Scientist: The target is a McbB family protein from Lactobacillus, with this sequence: MKVYLIPQFVILNEDSNNAVIQNKNGISQLTDKGIIDFFNKLDQLHKNKVTEKFIENFFGSVQYESVVNFLLTSQLIEREKNIDSKYKRSVVFINSSKIYETVKKFV

The starting minibinder is: SLREFLEQLSLQEFIAAMKILYELLKGKMTPEEREKFRKLLSRVERLSDDFFEQARPNIAAALMQILNPVMAR

A model of the two together, with the target as the first chain:
């Protein structure tokens, strides 16, 4: 069973039939409700990879291959090459009082 | 400008700024604006530092699209 990697992404803007999504490969505008729902589902589940079966279950046996081809061509998914294990967050000092005072000046 | 300030923040500073902005402005927001804001905040909170820095200008722009009508009221 094929596995596809989901590069980290952020949904920047969305309405019922339009979403703007950014990943490491660039910005994509999505106009298909099914594909938008798929990325909202990936975001909700915190998925960084999915099986071909997962995609088939979401889109159905007729449509899923063309969806996979579109997602690969658009660089929204990638073929599995390595296990992704290196996303880490730094811990940094946050001066919340200074941020508050600065933000308050603008509002 | 607020957008220019936001574009200089680290991930954790940006998250803190968003939480402060929400507290200061939520009384002026519609329910739809609050939901859009909360969704964007949740999406930002999950990002790695490296990807956030790549996406920060566009995230700030998306945040300002929510905030501009709120602040104009």
């Amino acid at each position: 069973m094929k596995v596809y990697l989901i590069p980290q992404f952020v949904i920047l803007n969305e309405d019922s039939n339009n979403a703007v999504i950014q990943n490491k490969n660039g910005i994509s505008q999505l106009t298909d409700k099914g594909i938008i729902d798929f990325f909202n589902k990936l975001d909700q589940l915190h998925k960084n990879k999915v099986t071909e079966k997962f995609i088939e279950n979401f889109f159905g046996s007729v449509q899923y291959e063309s969806v996979v081809n579109f997602l690969l061509t658009s660089q929204l998914i990638e073929r599995e090459k390595n296990i992704d294990s290196k996303y880490k967050r730094s811990v940094v000092f946050i001066n919340s009082s200074k941020i508050y005072e600065t933000v308050k000046k603008f509002v | 400008s607020l957008r220019e300030f936001l574009e200089q923040l680290s991930l954790q500073e940006f998250i803190a700024a968003m939480k402060i902005l929400y507290e200061l402005l939520k009384g002026k927001m519609t329910p739809e604006e609050r939901e859009k804001f909360r969704k964007l905040l949740s999406r930002v909170e999950r990002l790695s530092d490296d990807f956030f820095e790549q996406a920060r200008p566009n995230i700030a722009a998306a945040l300002m699209q929510i905030l501009n009508p709120v602040m104009a009221r």

Colleague: All structures and mutation effects here are computed predictions, not measurements.

Scientist: Does the mutant with S1M, E13M, N58F and I59R still hold onto the target as well as the starting design?

Colleague: No, it is predicted to hold on far less well. In the binder's fourth helix, Asn58 hydrogen-bonds to target Gln22 and Ile59 rests against target Val10. A phenyl ring cannot make that bond, and arginine brings charge to a nonpolar contact. Either could hurt, but the mutant has no reliable pose to check. The starting design remains our template.

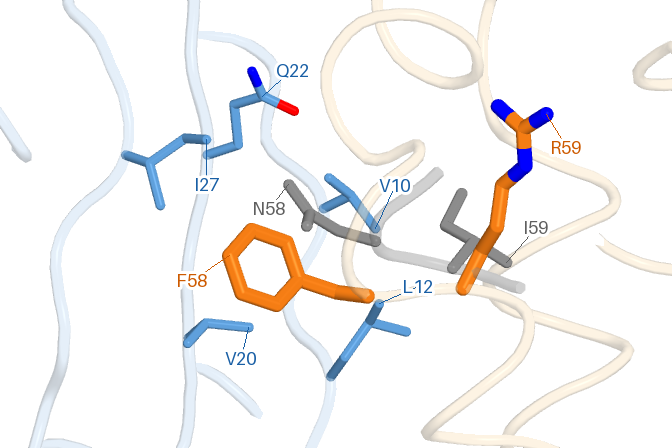
N58F and I59R near target Val10, Leu12 and Gln22, with old side chains gray, new ones orange and target residues blue. Throughout, dashed lines are the polar contacts of just the one model drawn; the text follows the consensus of the predictions, so the two can differ.

Scientist: Suppose E13N, L21V, R46E and F51E were present. Would this become a poorer binder?

Colleague: Yes, a far poorer one, by prediction. Binder Arg46 forms a salt bridge with target Asp43, which glutamate would probably repel. Binder Phe51 nestles among target Gln8, Phe9, Val10, Gln22 and Asn23, where a carboxylate seems a weak substitute for a ring. The mutant's placement is uncertain, so these are inferences.

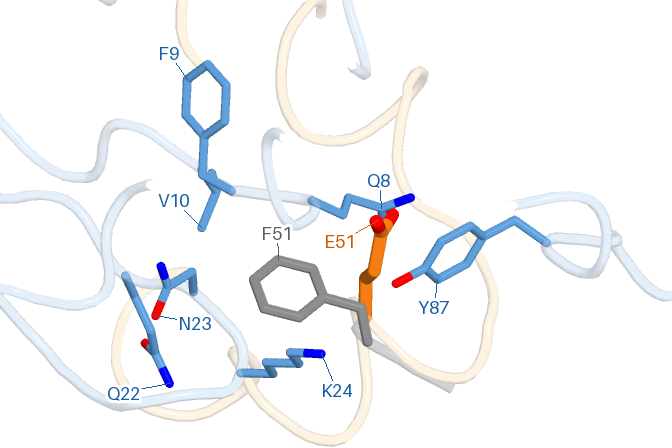
F51E laid onto the template's pose, among target Gln8, Phe9, Val10, Gln22 and Asn23.

Scientist: Which direction does affinity move with F5Y, Q12N, A55I and I59Y?

Colleague: Sharply downward, in the prediction. Binder Phe5 and Gln12 lie against target Thr102 and Ile94, while binder Ala55 and Ile59 sit by target Val10. Enlarging those last two could crowd the target's strand, but no dependable pose emerges to show it.

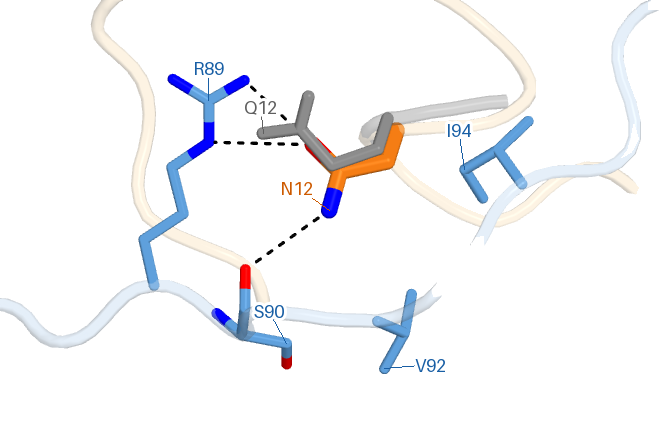
Q12N near target Arg89, Ser90, Val92 and Ile94.

Scientist: Is the combination of A17L, L47Y, F51H and A55N favourable or unfavourable for binding?

Colleague: Strongly unfavourable, as modelled. Leu47, in a binder loop, shares target Gln8 and Val10 with binder Phe51. Bulkier tyrosine and smaller, more polar histidine may spoil that packing. The mutant cannot be placed with confidence, and no single mutation can be blamed.

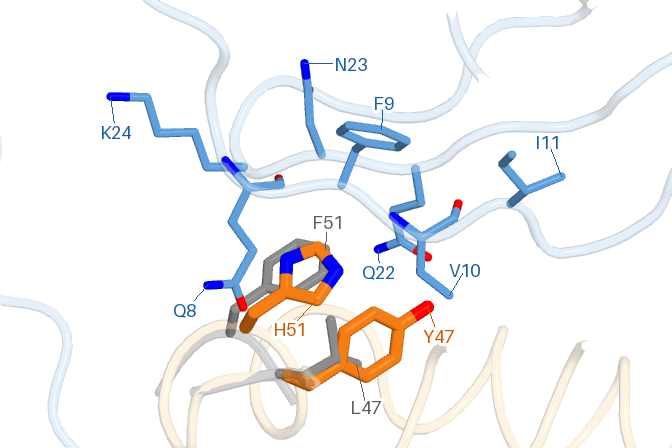
F51H and L47Y laid onto the template's pose, near target Gln8, Phe9, Val10 and Gln22.

Scientist: Explain what L21E, S42D, S48D and Q65R do to binding.

Colleague: They greatly enhance predicted binding, and this mutant becomes the template. Binder Arg65 hydrogen-bonds to the backbone of target Leu12, whereas glutamine bonded to target Asn13. Binder Asp48 keeps serine's backbone bond to target Gln8, binder Asp42 just reaches target His46, and binder Glu21 mostly lets go of target Val103. Target Glu14 also switches its salt bridge from binder Arg43 to Lys39. The credit cannot be divided among the mutations.

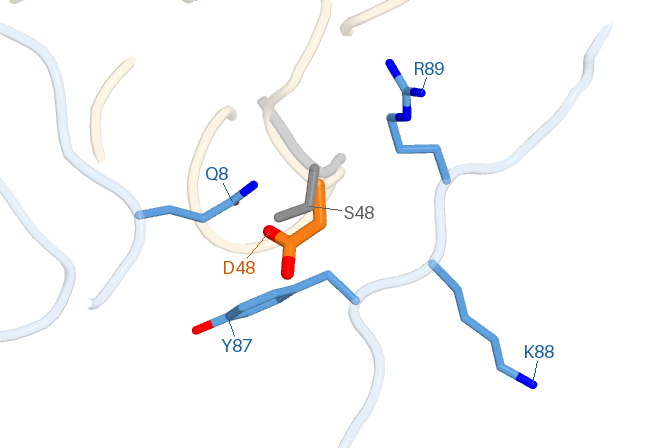
S48D near target Gln8, Tyr87, Lys88 and Arg89.

Scientist: Does the E35K mutant hold on as well as this new template?

Colleague: Yes, and even better, according to the prediction, so it is carried forward. Position 35, in the binder's third helix, makes no lasting contact as either glutamate or lysine. The charge reversal might act at a distance, but the contacts do not explain the gain.

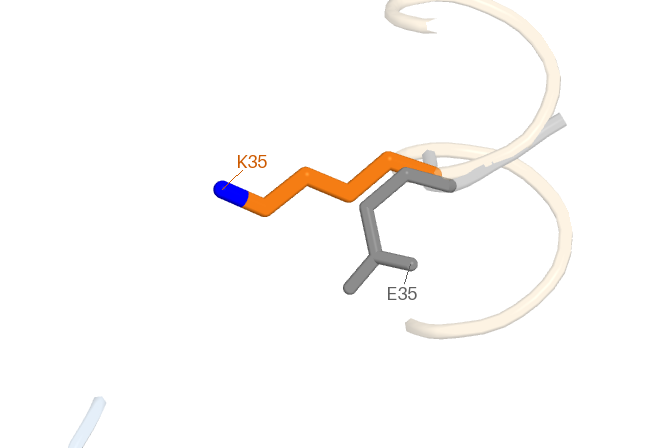
E35K, with no target residue close enough to draw.

Scientist: Suppose A16E were present. Would the binder be poorer?

Colleague: Yes, it is predicted to be much poorer. Ala16, in the binder's second helix, only grazes target Ile94 and Ile99. Glutamate presses against both and hydrogen-bonds to target Ser96. In this pose, holding a charge between nonpolar side chains probably costs more than the new bond repays.

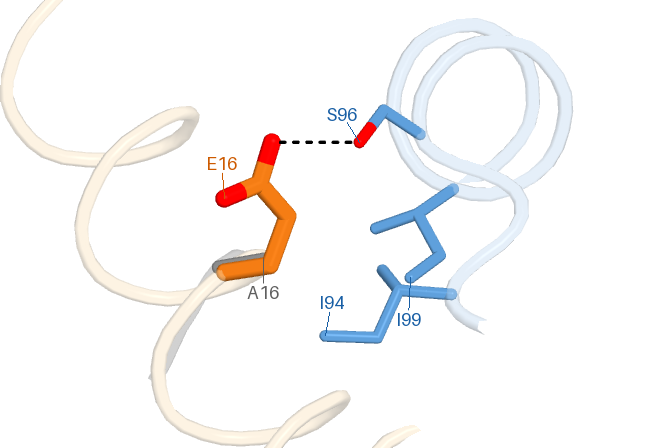
A16E near target Ile94, Ser96 and Ile99.

Scientist: Which way does affinity move with D48M?

Colleague: Computed affinity falls steeply. The binder's Asp48 bonds through its backbone to target Gln8 and leans on target Tyr87 and Lys88. With methionine, no convincing pose appears. Serine and aspartate both work here, so a short polar side chain may help shape the loop leading into the fourth helix.

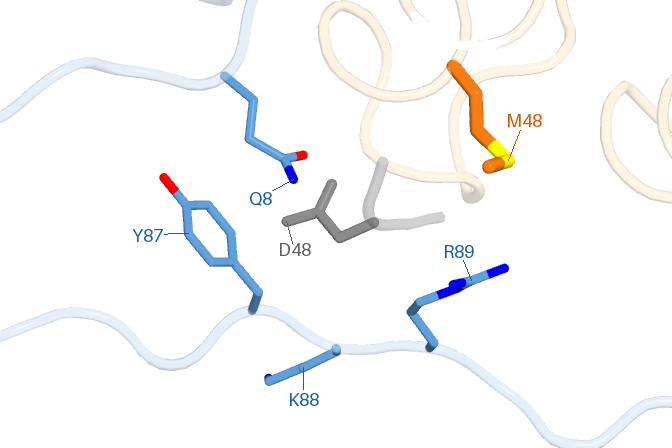
D48M laid onto the template's pose, near target Gln8, Tyr87, Lys88 and Arg89.

Scientist: Is L24E favourable or unfavourable?

Colleague: Neither; it looks neutral in the prediction, and the template stays. Leu24, in the binder's second helix, touches target Tyr100, Lys104 and Val107. Glutamate gives up the tyrosine contact but forms a salt bridge with the lysine, plausibly an even trade.

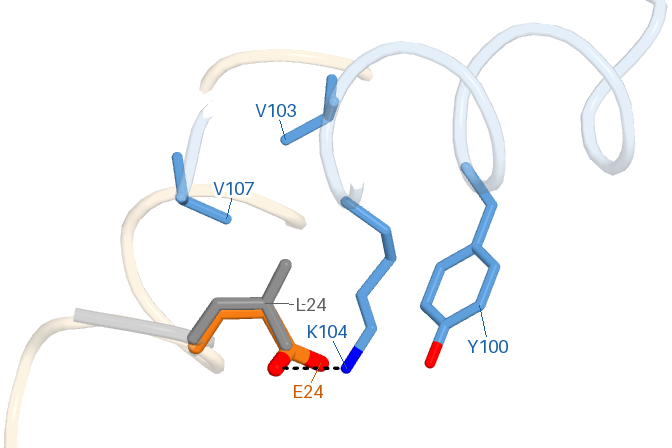
L24E near target Tyr100, Val103, Lys104 and Val107.

Scientist: What do F5E, A16E, L24E and L47M do together?

Colleague: They enhance modelled binding, and all four enter the template. The pose shifts: the three new glutamates make no stable target contact, and binder Leu2 and Glu13 lose their packing too. Binder Met47 lies against target Val10, whereas leucine contacted target Gln8 and Arg89, and binder Asp48 gains a side-chain bond to target Gln8.

A16E may be tolerable now because it no longer presses against the target's isoleucines. Which mutation drives the gain is unresolved, but a substitution's effect evidently can depend on its companions.

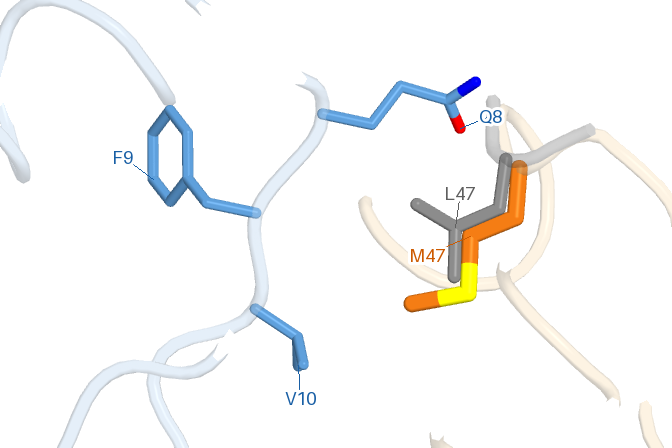
L47M near target Gln8, Phe9 and Val10.

Scientist: Does the mutant with M47Y, Q54F, N58Q and R65M hold on as well as before?

Colleague: No, its predicted hold is far weaker. Binder Gln54, Asn58 and Arg65 hydrogen-bond to the target's Lys24 backbone, Gln22 and Leu12 backbone, respectively. Their replacements still touch those residues but make none of the bonds, and binder Lys39 loses its salt bridge. A new bond from binder Tyr47 to the backbone of target Phe9 apparently cannot compensate.

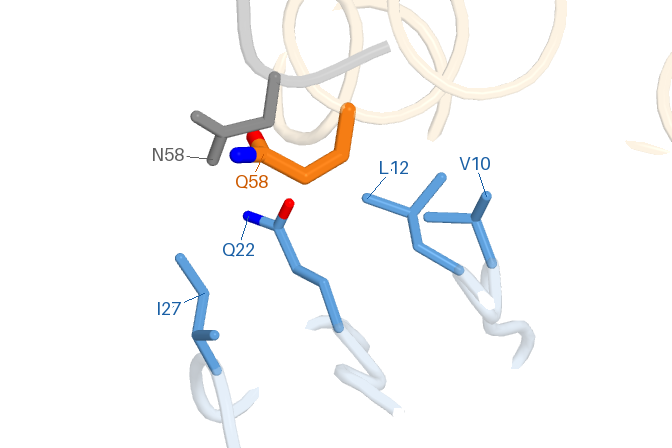
N58Q near target Val10, Leu12, Gln22 and Ile27.

Scientist: Suppose the binder carried D48H, F51W, N58M and I59K. Would it be poorer?

Colleague: Yes, it is expected to be far poorer. Binder Asp48 and Asn58 give up side chains that bond to target Gln8 and Gln22. Tryptophan may overfill the site of binder Phe51, and lysine puts charge where binder Ile59 meets target Val10. Without a trustworthy pose, these remain possibilities.

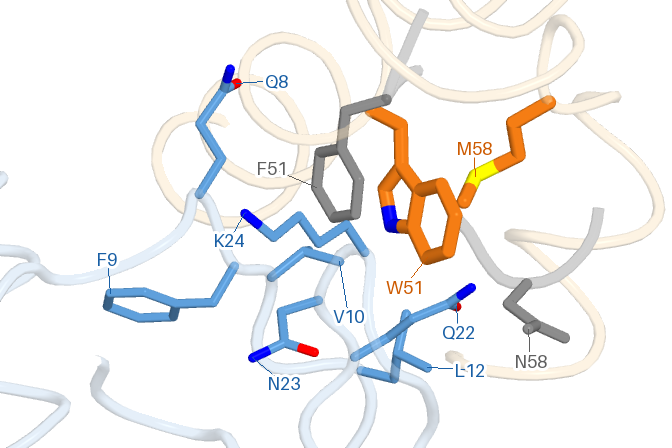
F51W and N58M laid onto the template's pose, near target Phe9, Val10, Leu12 and Gln22.

Scientist: Where does affinity go with D42Q?

Colleague: A long way down, by prediction. In the current template, Asp42 on the binder's third helix hydrogen-bonds to target His46. Glutamine, longer and uncharged, finds no steady partner. Binder Arg43 also rearranges, leaving target Phe9 for Ile11 and Asn40, and binder Asp48 loses a bond to target Gln8. The aspartate may therefore help position a wider stretch of the interface.

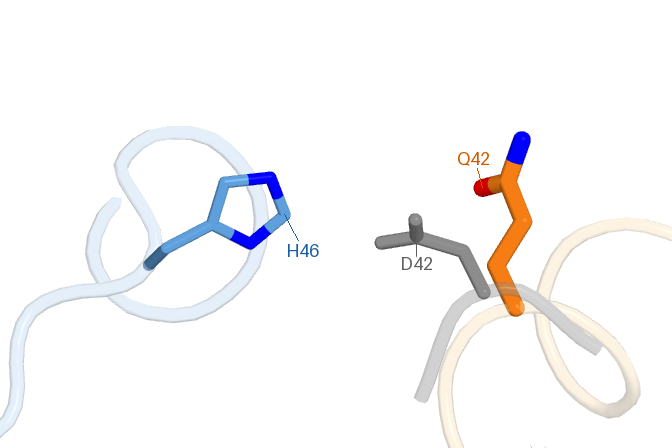
D42Q near target His46.

Scientist: Are R46A, Q54N, I59T and R65H favourable or unfavourable together?

Colleague: Very unfavourable, as computed. Binder Ala46 loses arginine's bond to target His46, and binder Thr59 loses isoleucine's packing against target Val10. Binder Asn54 and His65 no longer bond to the backbones of target Lys24 and Leu12. New salt bridges form elsewhere, but seemingly do not make up for the lost contacts.

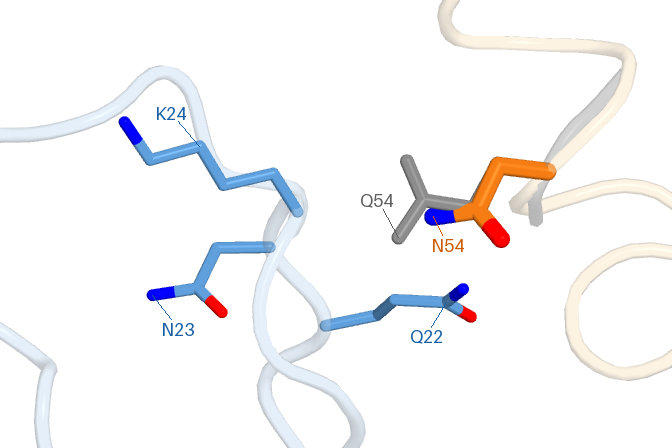
Q54N, with the old binder laid onto the new pose, near target Gln22, Asn23 and Lys24.

Scientist: Explain what L40E, D42L, A55Q and N58D do to binding.

Colleague: They severely impair predicted binding. Leucine cannot reproduce the bond from binder Asp42 to target His46. Binder Leu40 and Ala55 skim target Val10, and binder Asn58 lies against target Leu12, so the other mutations bring charge or bulk near nonpolar strand residues. That may matter, though the mutant's pose is too uncertain to tell.

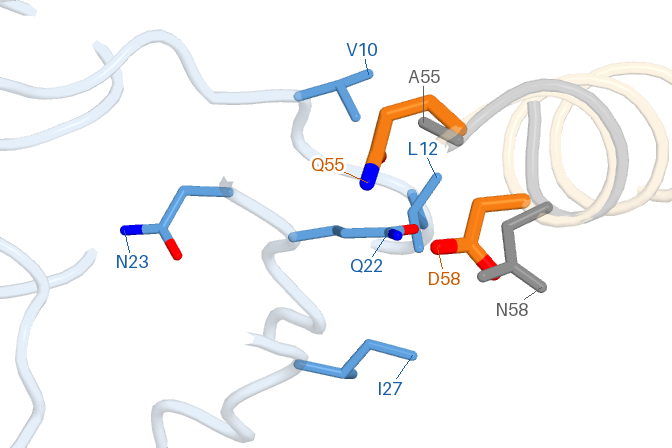
N58D and A55Q laid onto the template's pose, near target Val10, Leu12 and Gln22.

Scientist: Does the F51Y mutant still hold on as well as the template?

Colleague: No, it is predicted to hold on much less well. Binder Tyr51 keeps most of phenylalanine's neighbours, but trades packing against target Val10 and Gln22 for hydrogen bonds to their backbones. Perhaps burying the hydroxyl and unsettling the ring cost more than those bonds return.

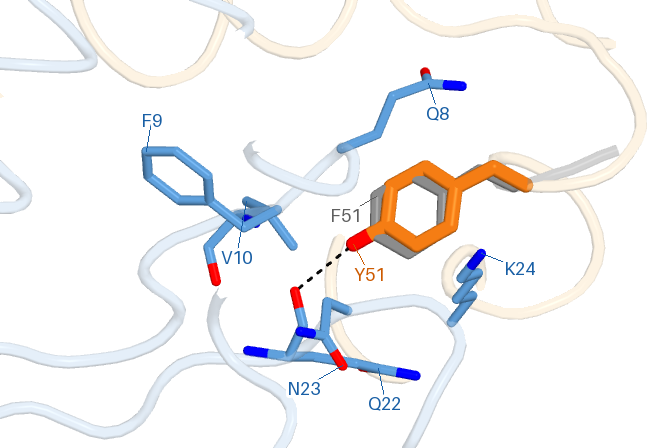
F51Y among target Gln8, Phe9, Val10, Gln22, Asn23 and Lys24.

Scientist: Which design comes out best overall?

Colleague: The one carrying F5E, A16E, L21E, L24E, E35K, S42D, L47M, S48D and Q65R. Its interface is confidently modelled, and it is predicted to bind far better than the start. Its sequence is: SLREELEQLSLQEFIEAMKIEYEELKGKMTPEERKKFRKLLDRVERMDDDFFEQARPNIAAALMRILNPVMAR

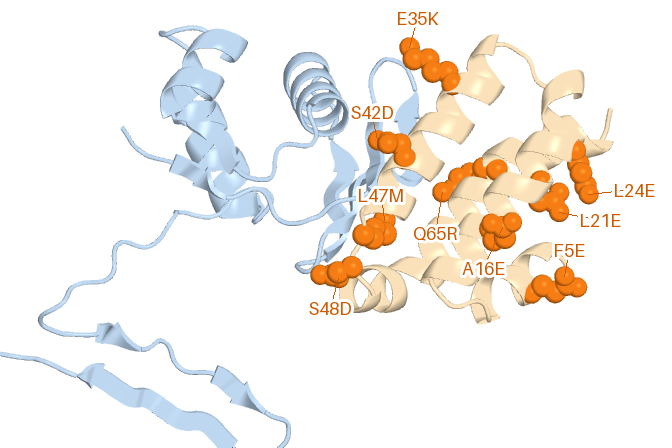
The whole final complex, with the target pale blue, the binder pale orange and side chains that differ from the start as orange spheres.

Scientist: So what does this target want from a binder?

Colleague: The predictions favour an interface carried by the binder's third and fourth helices and the loop between them. At its centre, binder Phe51 fits between target residues 8 to 10 and 22 to 24. Nonpolar binder Met47, Ile59 and Ala62 cover the target's strand at Val10 and Leu12.

Around these, the predictions favour well-placed polar groups. Binder Asp42 and Arg46 meet target His46, binder Asp48 meets target Gln8, and binder Lys39 and Arg43 pair with target Glu14 and Asp43. Binder Gln54, Asn58 and Arg65 add hydrogen bonds, though their support comes only from combined mutations. Single mutations support Phe51, Asp42, Asp48 and, without direct contact, Lys35.

The things to avoid are a hydroxyl on the binder's ring at 51, longer uncharged side chains at 42 or 48, and probably any charge pressed against nonpolar target residues. Contacts from the first two helices appear dispensable, and a new hydrogen bond alone does not ensure better predicted binding.